The target is the universal stress protein UspA related nucleotide-binding protein from Archaea.

Target sequence: MYDEILLPTDGSAAAEAAVDHAARLATTFGGRVNVLSVVEPVPAVEMDAAMVHERLRESADRAVERAVERLDEAGVETTTTVQDGGAHRAILDCADEVDADLVVMGTHGRTGVGRVLLGSVTERVVRRADAPVLSVRYHPEDDEATVESAGE

Starting minibinder sequence: MKKFIIKIADPGAKDPIGSEDVEYTIVPAEKLIDEKYDNILHIPIQEGVNVSIEYDKKKKEFIPSIKSENGKKFKSKFEDNIFYIILLD

Backbone model:
Amino acid sequence: MYDEILLPTDGSAAAEAAVDHAARLATTFGGRVNVLSVVEPVPAVEMDAAMVHERLRESADRAVERAVERLDEAGVETTTTVQDGGAHRAILDCADEVDADLVVMGTHGRTGVGRVLLGSVTERVVRRADAPVLSVRYHPEDDEATVESAGE
Amino acid sequence: MKKFIIKIADPGAKDPIGSEDVEYTIVPAEKLIDEKYDNILHIPIQEGVNVSIEYDKKKKEFIPSIKSENGKKFKSKFEDNIFYIILLD
């Protein structure tokens, strides 16, 4: 049923939650997880654009490494890709390339009272994907030090 | 007129595959329930028509919804963790 799971990750707390859910799905259905991190382009007008791009690539590599470590601990077979380009396009292209049965994405769950907005990348993926998308929404109130931040 | 049936089931449950006019989807309940994170499953059922399923932790109930961006009309019913959808012309 879920033989090929696409797992985009940027190393954020929301992405880490998505890794957990992808691991559970893969172990339940015997599926493989395809880990993707996207390095978005740096505007050429930025001073030291090459250095900034290298730092973004290193961050993407670390995000992939963390996801693979977690998936290996769960005994899940993985593939990895780090791709340059726009995030939603890279996700959709990779989903097509691996014939993904499910996309698992982390999103931030903060906005208005009692509501959560999908991020623009996730919304674009949901709108155009041919496979189901599981959005894992991270709520800062569940994990952040706001319990100790006092009087706001 | 097309019919879609989405069943939210216990992990490991199996149901028959749909027929010529009925598409059947199984949603493992365990994948939507999480103590820490709110999950939403988005299911494309036709171009411009998506179903979203989430879990209300306070009421302990699944909440399905359907969004049509292409102007298709629909009728829907949610009962016993089964979301029945009829797309109308």
């Amino acid at each position: 049923m879920y033989d090929e799971i696409l797992l985009p990750t940027d190393g954020s707390a929301a992405a880490e939650a998505a890794v957990d859910h992808a691991a559970r799905l893969a172990t339940t259905f015997g599926g493989r997880v395809n880990v993707l991190s996207v390095v978005e382009p740096v505007p050429a007008v930025e001073m030291d654009a090459a250095m900034v791009h290298e730092r973004l690539r290193e961050s993407a590599d670390r995000a992939v490494e963390r996801a693979v470590e977690r998936l290996d601990e769960a005994g899940v077979e993985t593939t990895t890709t780090v791709q340059d380009g726009g995030a939603h396009r890279a996700i959709l292209d990779c989903a097509d390339e691996v014939d993904a049965d499910l996309v698992v994405m982390g999103t931030h769950g903060r906005t208005g009272v009692g509501r959560v907005l999908l991020g623009s990348v996730t919304e674009r993926v949901v709108r155009r994907a041919d496979a189901p998308v599981l959005s894992v929404r991270y709520h800062p109130e569940d994990d952040e030090a706001t319990v100790e931040s006092a009087g706001e | 007129m097309k019919k879609f049936i989405i069943k939210i089931a216990d992990p490991g449950a199996k149901d028959p595959i749909g027929s010529e006019d009925v598409e059947y989807t199984i949603v493992p309940a365990e994948k939507l329930i999480d103590e820490k994170y709110d999950n939403i499953l988005h299911i494309p059922i036709q171009e411009g028509v998506n179903v979203s399923i989430e879990y209300d932790k306070k009421k302990k109930e699944f909440i399905p919804s359907i969004k049509s961006e292409n102007g298709k009309k629909f009728k829907s019913k949610f009962e016993d963790n089964i979301f029945y959808i009829i797309l109308l012309d």

All structures and binding changes here are computational predictions, unconfirmed by measurement.

## Mutant 1: D38S and L41V

Should the binder carry D38S and L41V, its predicted affinity falls sharply. Ser38 keeps the backbone hydrogen bond to target Arg137 but loses aspartate's packing there and its bond to target His139. Val41 only grazes target Leu134, where leucine rests firmly. Either loss could be responsible, and the starting design remains the current lead.

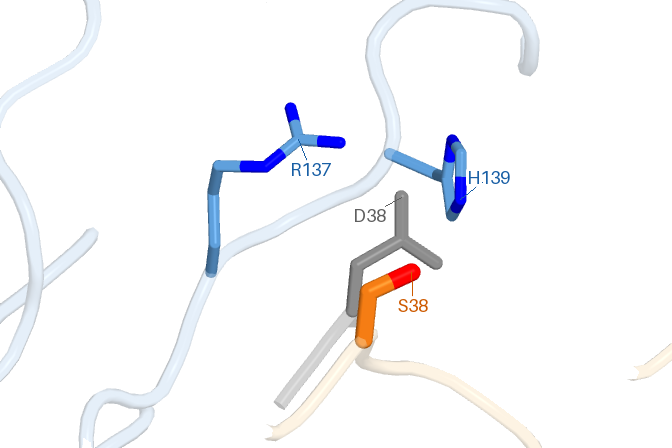
D38S beside target Arg137 and His139, with the old side chain gray, the new one orange and target residues blue. Throughout, dashed lines are the polar contacts of just the one model drawn; only those that persist from model to model count as bonds in the text.

## Mutant 2: I40R

The I40R mutant, modelled with the target, is seemingly a weaker binder. This strand position keeps its backbone bonds to target Ser135, but packing against target Arg137 gives way to two neighbouring positive charges, which probably repel.

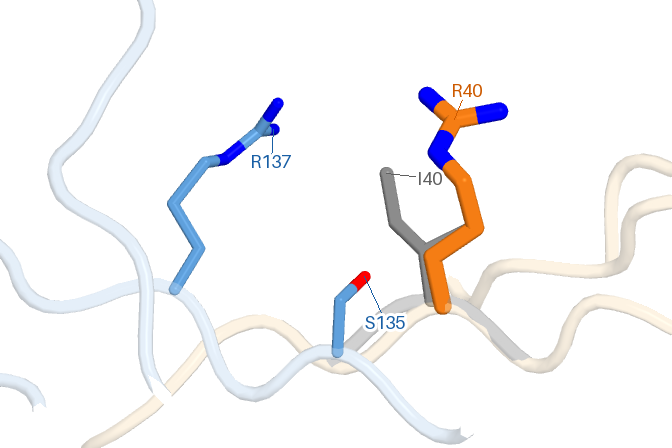
I40R beside target Ser135 and Arg137.

## Mutant 3: N39Q and L41R

After N39Q and L41R, the binder is predicted to bind far more loosely. In the current lead, Asn39 hydrogen-bonds to target His21 and Leu41 lies against target Leu134. The mutant cannot be placed reliably, though a charge facing nonpolar Leu134 is a plausible cause.

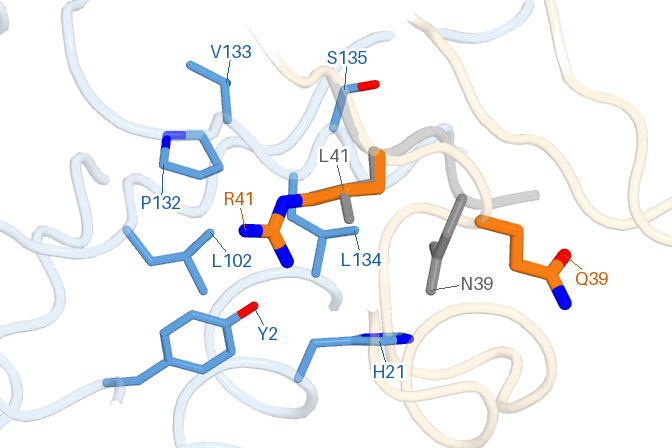
N39Q and L41R laid onto the earlier pose, near target His21, Leu102 and Leu134.

## Mutant 4: L41N

Should the binder carry L41N alone, its expected affinity drops steeply, and no dependable complex emerges. Asparagine is close to leucine in size but polar, suggesting that this strand position needs hydrophobic contact with target Leu134.

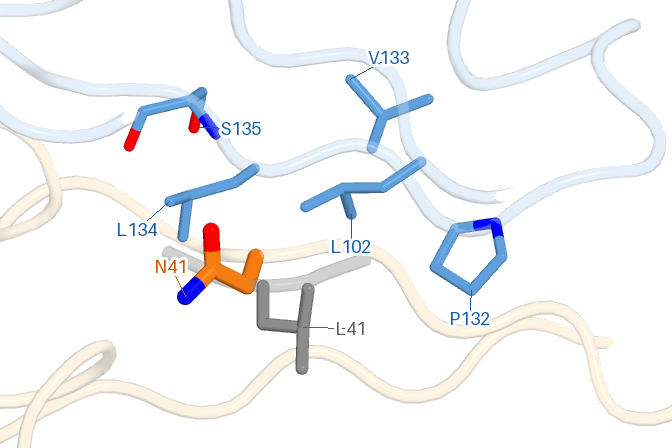
L41N laid onto the earlier pose, near target Leu102, Val133 and Leu134.

## Mutant 5: L41A and E69V

Modelled in complex, the mutant with L41A and E69V appears much weaker. Ala41 hardly reaches target Leu134, and Val69, in a loop, gives up the salt bridge to target Arg127. The two effects cannot be separated.

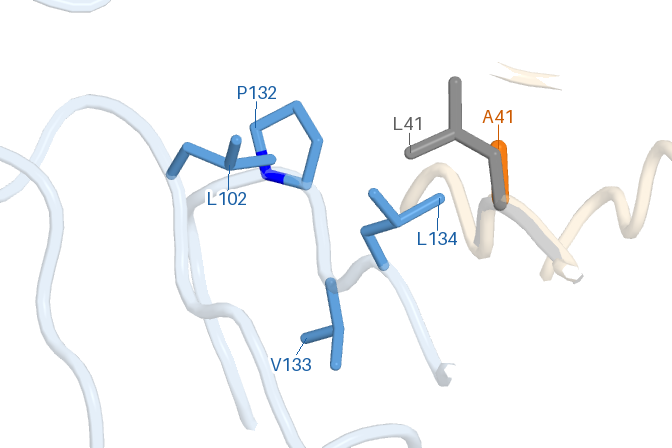
L41A near target Leu102, Val133 and Leu134.

## Mutant 6: K31I and N39R

After K31I and N39R, the binder is expected to bind more loosely. Loop residue 31 leaves target Leu25, while Arg39 retains asparagine's contacts with target His21 and Val136. Binder Asp34 also loses its hydrogen bond to that histidine. Neither mutation can be singled out.

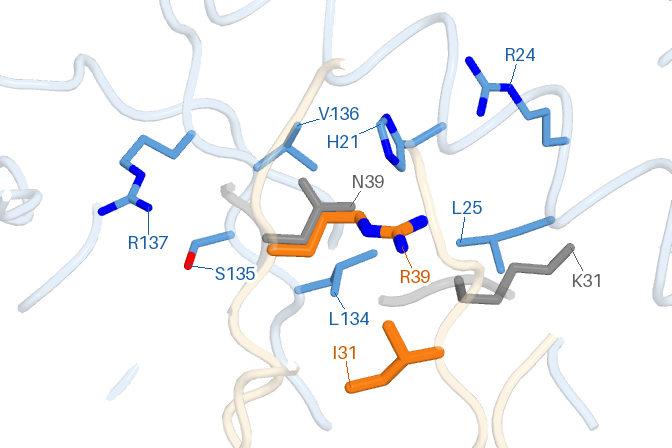
K31I and N39R near target His21, Leu25 and Val136.

## Mutant 7: N50S

Should the binder carry N50S, its predicted affinity holds about steady. Asn50, on another strand, only brushes target Val126, and serine makes no lasting contact, so there is apparently little to lose. The mutation is not kept.

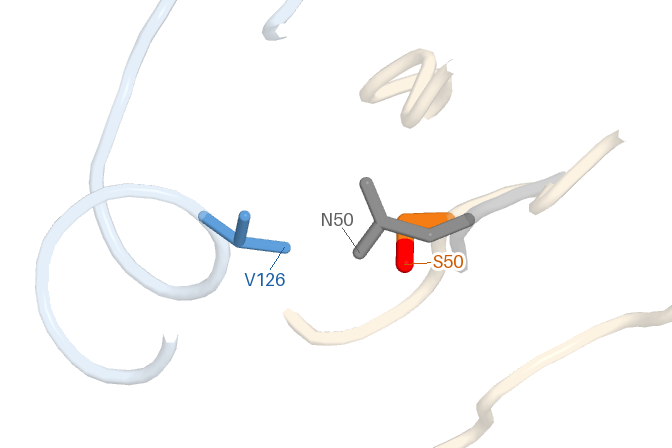
N50S near target Val126.

## Mutant 8: P44V

The modelled P44V mutant is seemingly a far weaker binder. On the binder's interface strand, Pro44 nestles against target loop residues Asp130 and Ala131, whereas valine meets target Arg127 instead. Proline's rigid ring may provide the shape that fits this loop.

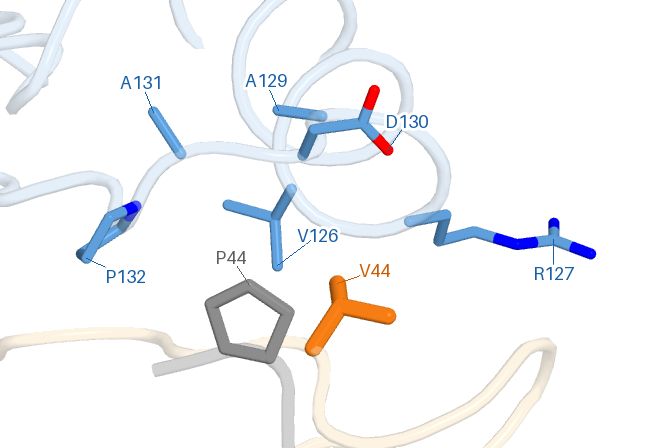
P44V beside target Arg127, Asp130 and Ala131.

## Mutant 9: N50E

After N50E, the computed binding is looser. Glutamate skims target Val126 just as asparagine does, so its own contacts do not explain the result. Binder Pro44 loses touch with target Asp130, which may contribute.

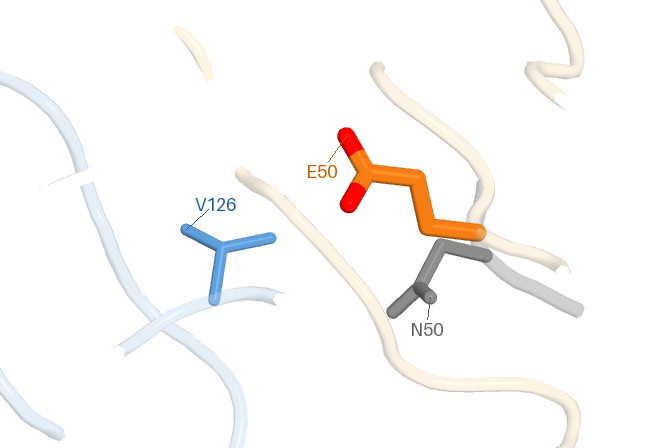
N50E near target Val126.

## Mutant 10: N39L and E69Q

Should the binder carry N39L and E69Q, its predicted affinity rises, and this mutant becomes the current lead. Leu39 gives up the hydrogen bond to target His21 but still sits against that ring and target Val136, a surface that may suit a nonpolar side chain. Gln69 replaces the salt bridge to target Arg127 with packing, and binder Tyr37 gains a hydrogen bond to target Asp20. Either mutation could account for the gain.

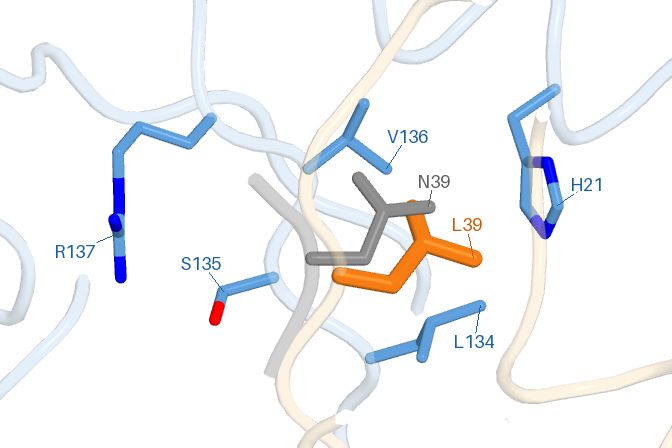
N39L beside target His21 and Val136.

## Mutant 11: P28L and L39D

With P28L and L39D, the modelled binder looks far weaker and has no trustworthy placement. Aspartate may be costly to bury against target His21 and Val136, and replacing binder Pro28 may disturb its strand's contact with target Phe29.

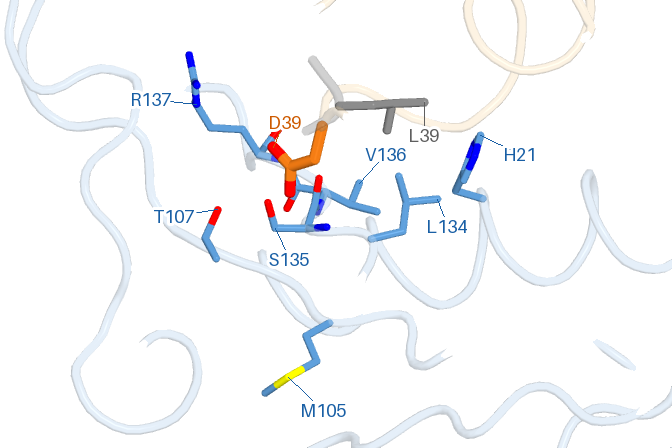
L39D laid onto the earlier pose, near target His21, Leu134 and Val136.

## Mutant 12: K31I

After K31I alone, the binder is predicted to bind tighter, and the mutation joins the current lead. Lys31 hydrogen-bonds to target Tyr2 and touches target Leu102, yet Ile31 has no stable partner. The benefit may be indirect, since neighbouring binder residues Glu30 and Leu32 now meet target Met1 and His21, respectively.

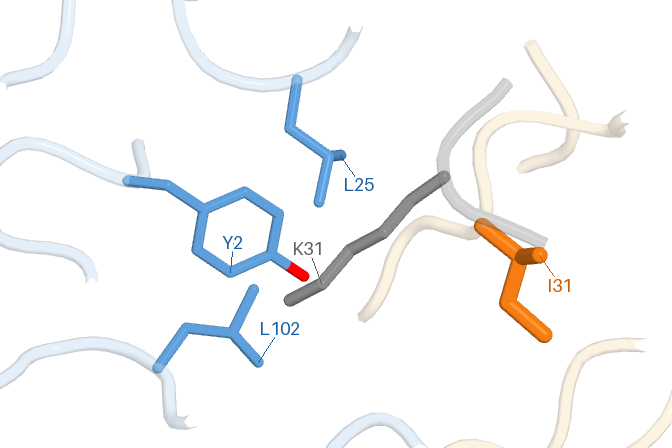
K31I near target Tyr2, Leu25 and Leu102.

## Mutant 13: E30M and L39Y

Should the binder carry E30M and L39Y, its computed affinity falls. Met30 keeps the loop's packing against target Met1 and Phe29 but loses a backbone hydrogen bond to target Tyr2. Tyr39 gains a hydrogen bond to target His21 while binder Asp34 loses its own, perhaps displaced by the larger ring.

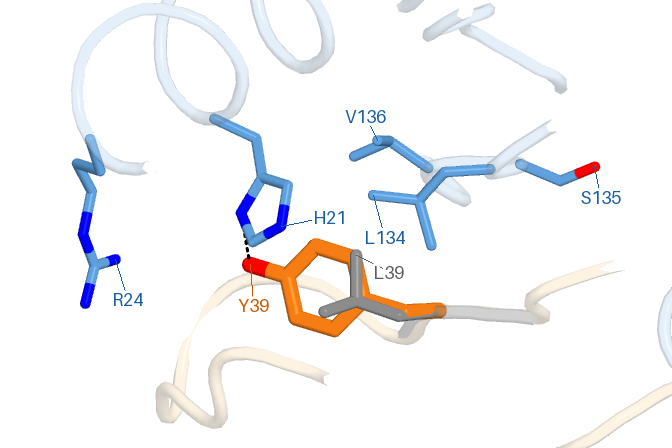
L39Y beside target His21, Arg24 and Val136.

## Mutant 14: G18P

The G18P mutant, modelled in complex, is seemingly a stronger binder and becomes the current lead. Neither residue makes persistent contact with the target, but proline may stiffen its loop. Elsewhere, binder Pro28 gains target Tyr2 and Phe29, and binder Ile31 gains Tyr2, while the contacts recently added by Glu30 and Leu32 disappear.

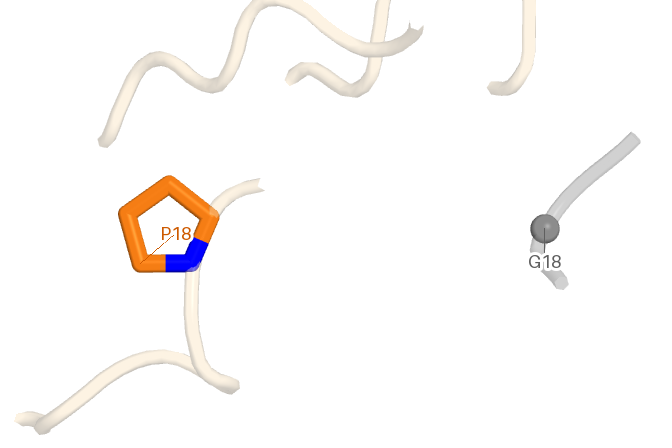
G18P with the old binder laid onto the new pose and no target residue close enough to draw.

## Mutant 15: I33Y and L39Y

After I33Y and L39Y, the binder is expected to bind much more loosely. Loop residue 33 loses its backbone hydrogen bond to target Arg24. Tyr39 bonds to target His21 and reaches Leu134, but the binder shifts, taking its Pro28 and Ile31 off target Tyr2. The added bulk may fit poorly.

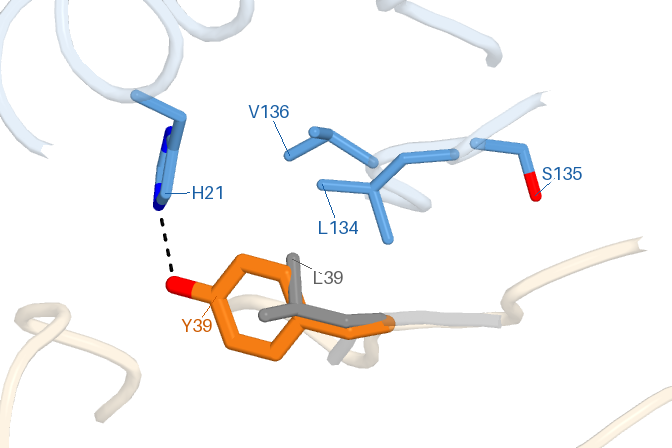
L39Y beside target His21, Leu134 and Val136.

## Mutant 16: I31N

Should the binder carry I31N, its predicted affinity falls. In the current lead, Ile31 lies against target Tyr2, Leu25 and Phe29. Asparagine keeps only Leu25, probably because its amide is a poor match for this largely nonpolar patch.

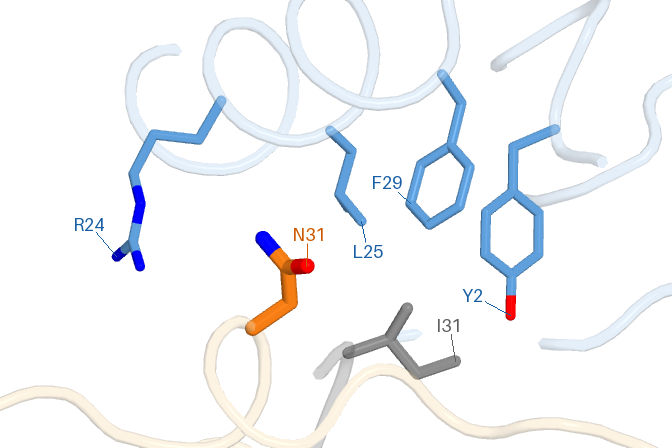
I31N beside target Tyr2, Leu25 and Phe29.

## Mutant 17: I26F

The modelled I26F mutant is seemingly no different as a binder. Phenylalanine turns this strand position's glancing touch on target Met1 into fuller contact without evident benefit, and it is not kept.

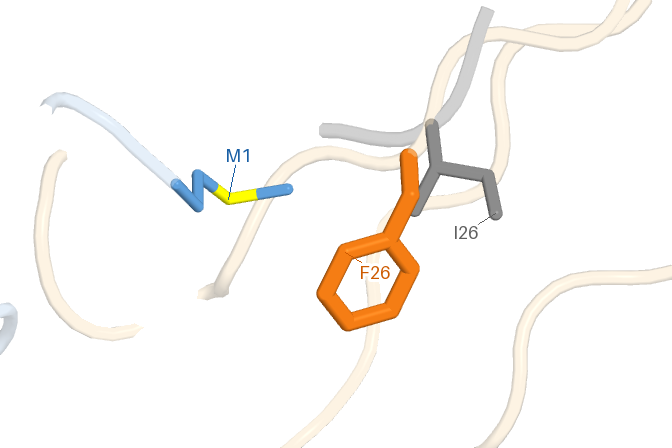
I26F beside target Met1.

## What this target wants

The best design is mutant 14, which carries G18P, K31I, N39L and E69Q and is predicted to bind far better than the starting design.

Final sequence: MKKFIIKIADPGAKDPIPSEDVEYTIVPAEILIDEKYDLILHIPIQEGVNVSIEYDKKKKEFIPSIKSQNGKKFKSKFEDNIFYIILLD

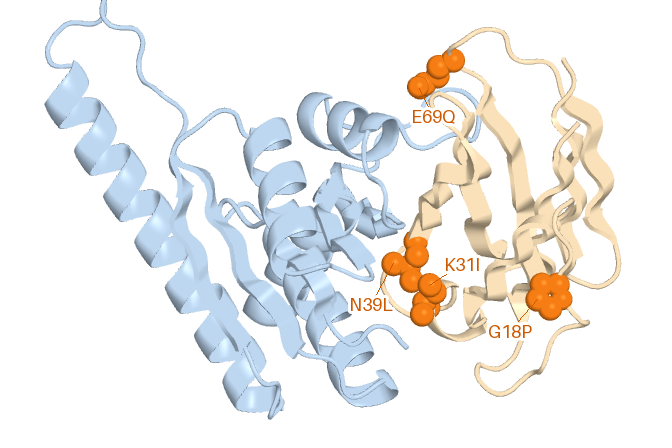
The final complex, with the target pale blue, the binder pale orange and side chains that differ from the start as orange spheres.

The predictions favor a binder whose residues 38, 40 and 42 pair backbone to backbone with target Arg137, Ser135 and Val133. Along this stretch they prefer Leu41 against target Leu134 and Pro44 against target Asp130 and Ala131. Every mutant with a smaller, polar or charged residue at 41 fares far worse, as does valine at 44. A positive charge at 40, beside target Arg137, is best avoided.

They also favor leucine at binder position 39, against target His21 and Val136, over charged or aromatic residues, along with Asp38 at target His139 and Gln69 at target Arg127. These preferences are less certain because they come only from paired mutations.

At the target's Tyr2, Leu25 and Phe29 patch, the models favor nonpolar residues, with binder Ile31 touching all three and Pro28 alongside. Nearby, binder Asp34 forms a salt bridge with target Arg24 and binder Tyr37 hydrogen-bonds to target Asp20, though neither is tested by mutation. Away from the main interface, proline at binder position 18 is predicted to help, glutamate at 50 to hurt, and a larger side chain at 26 to add little.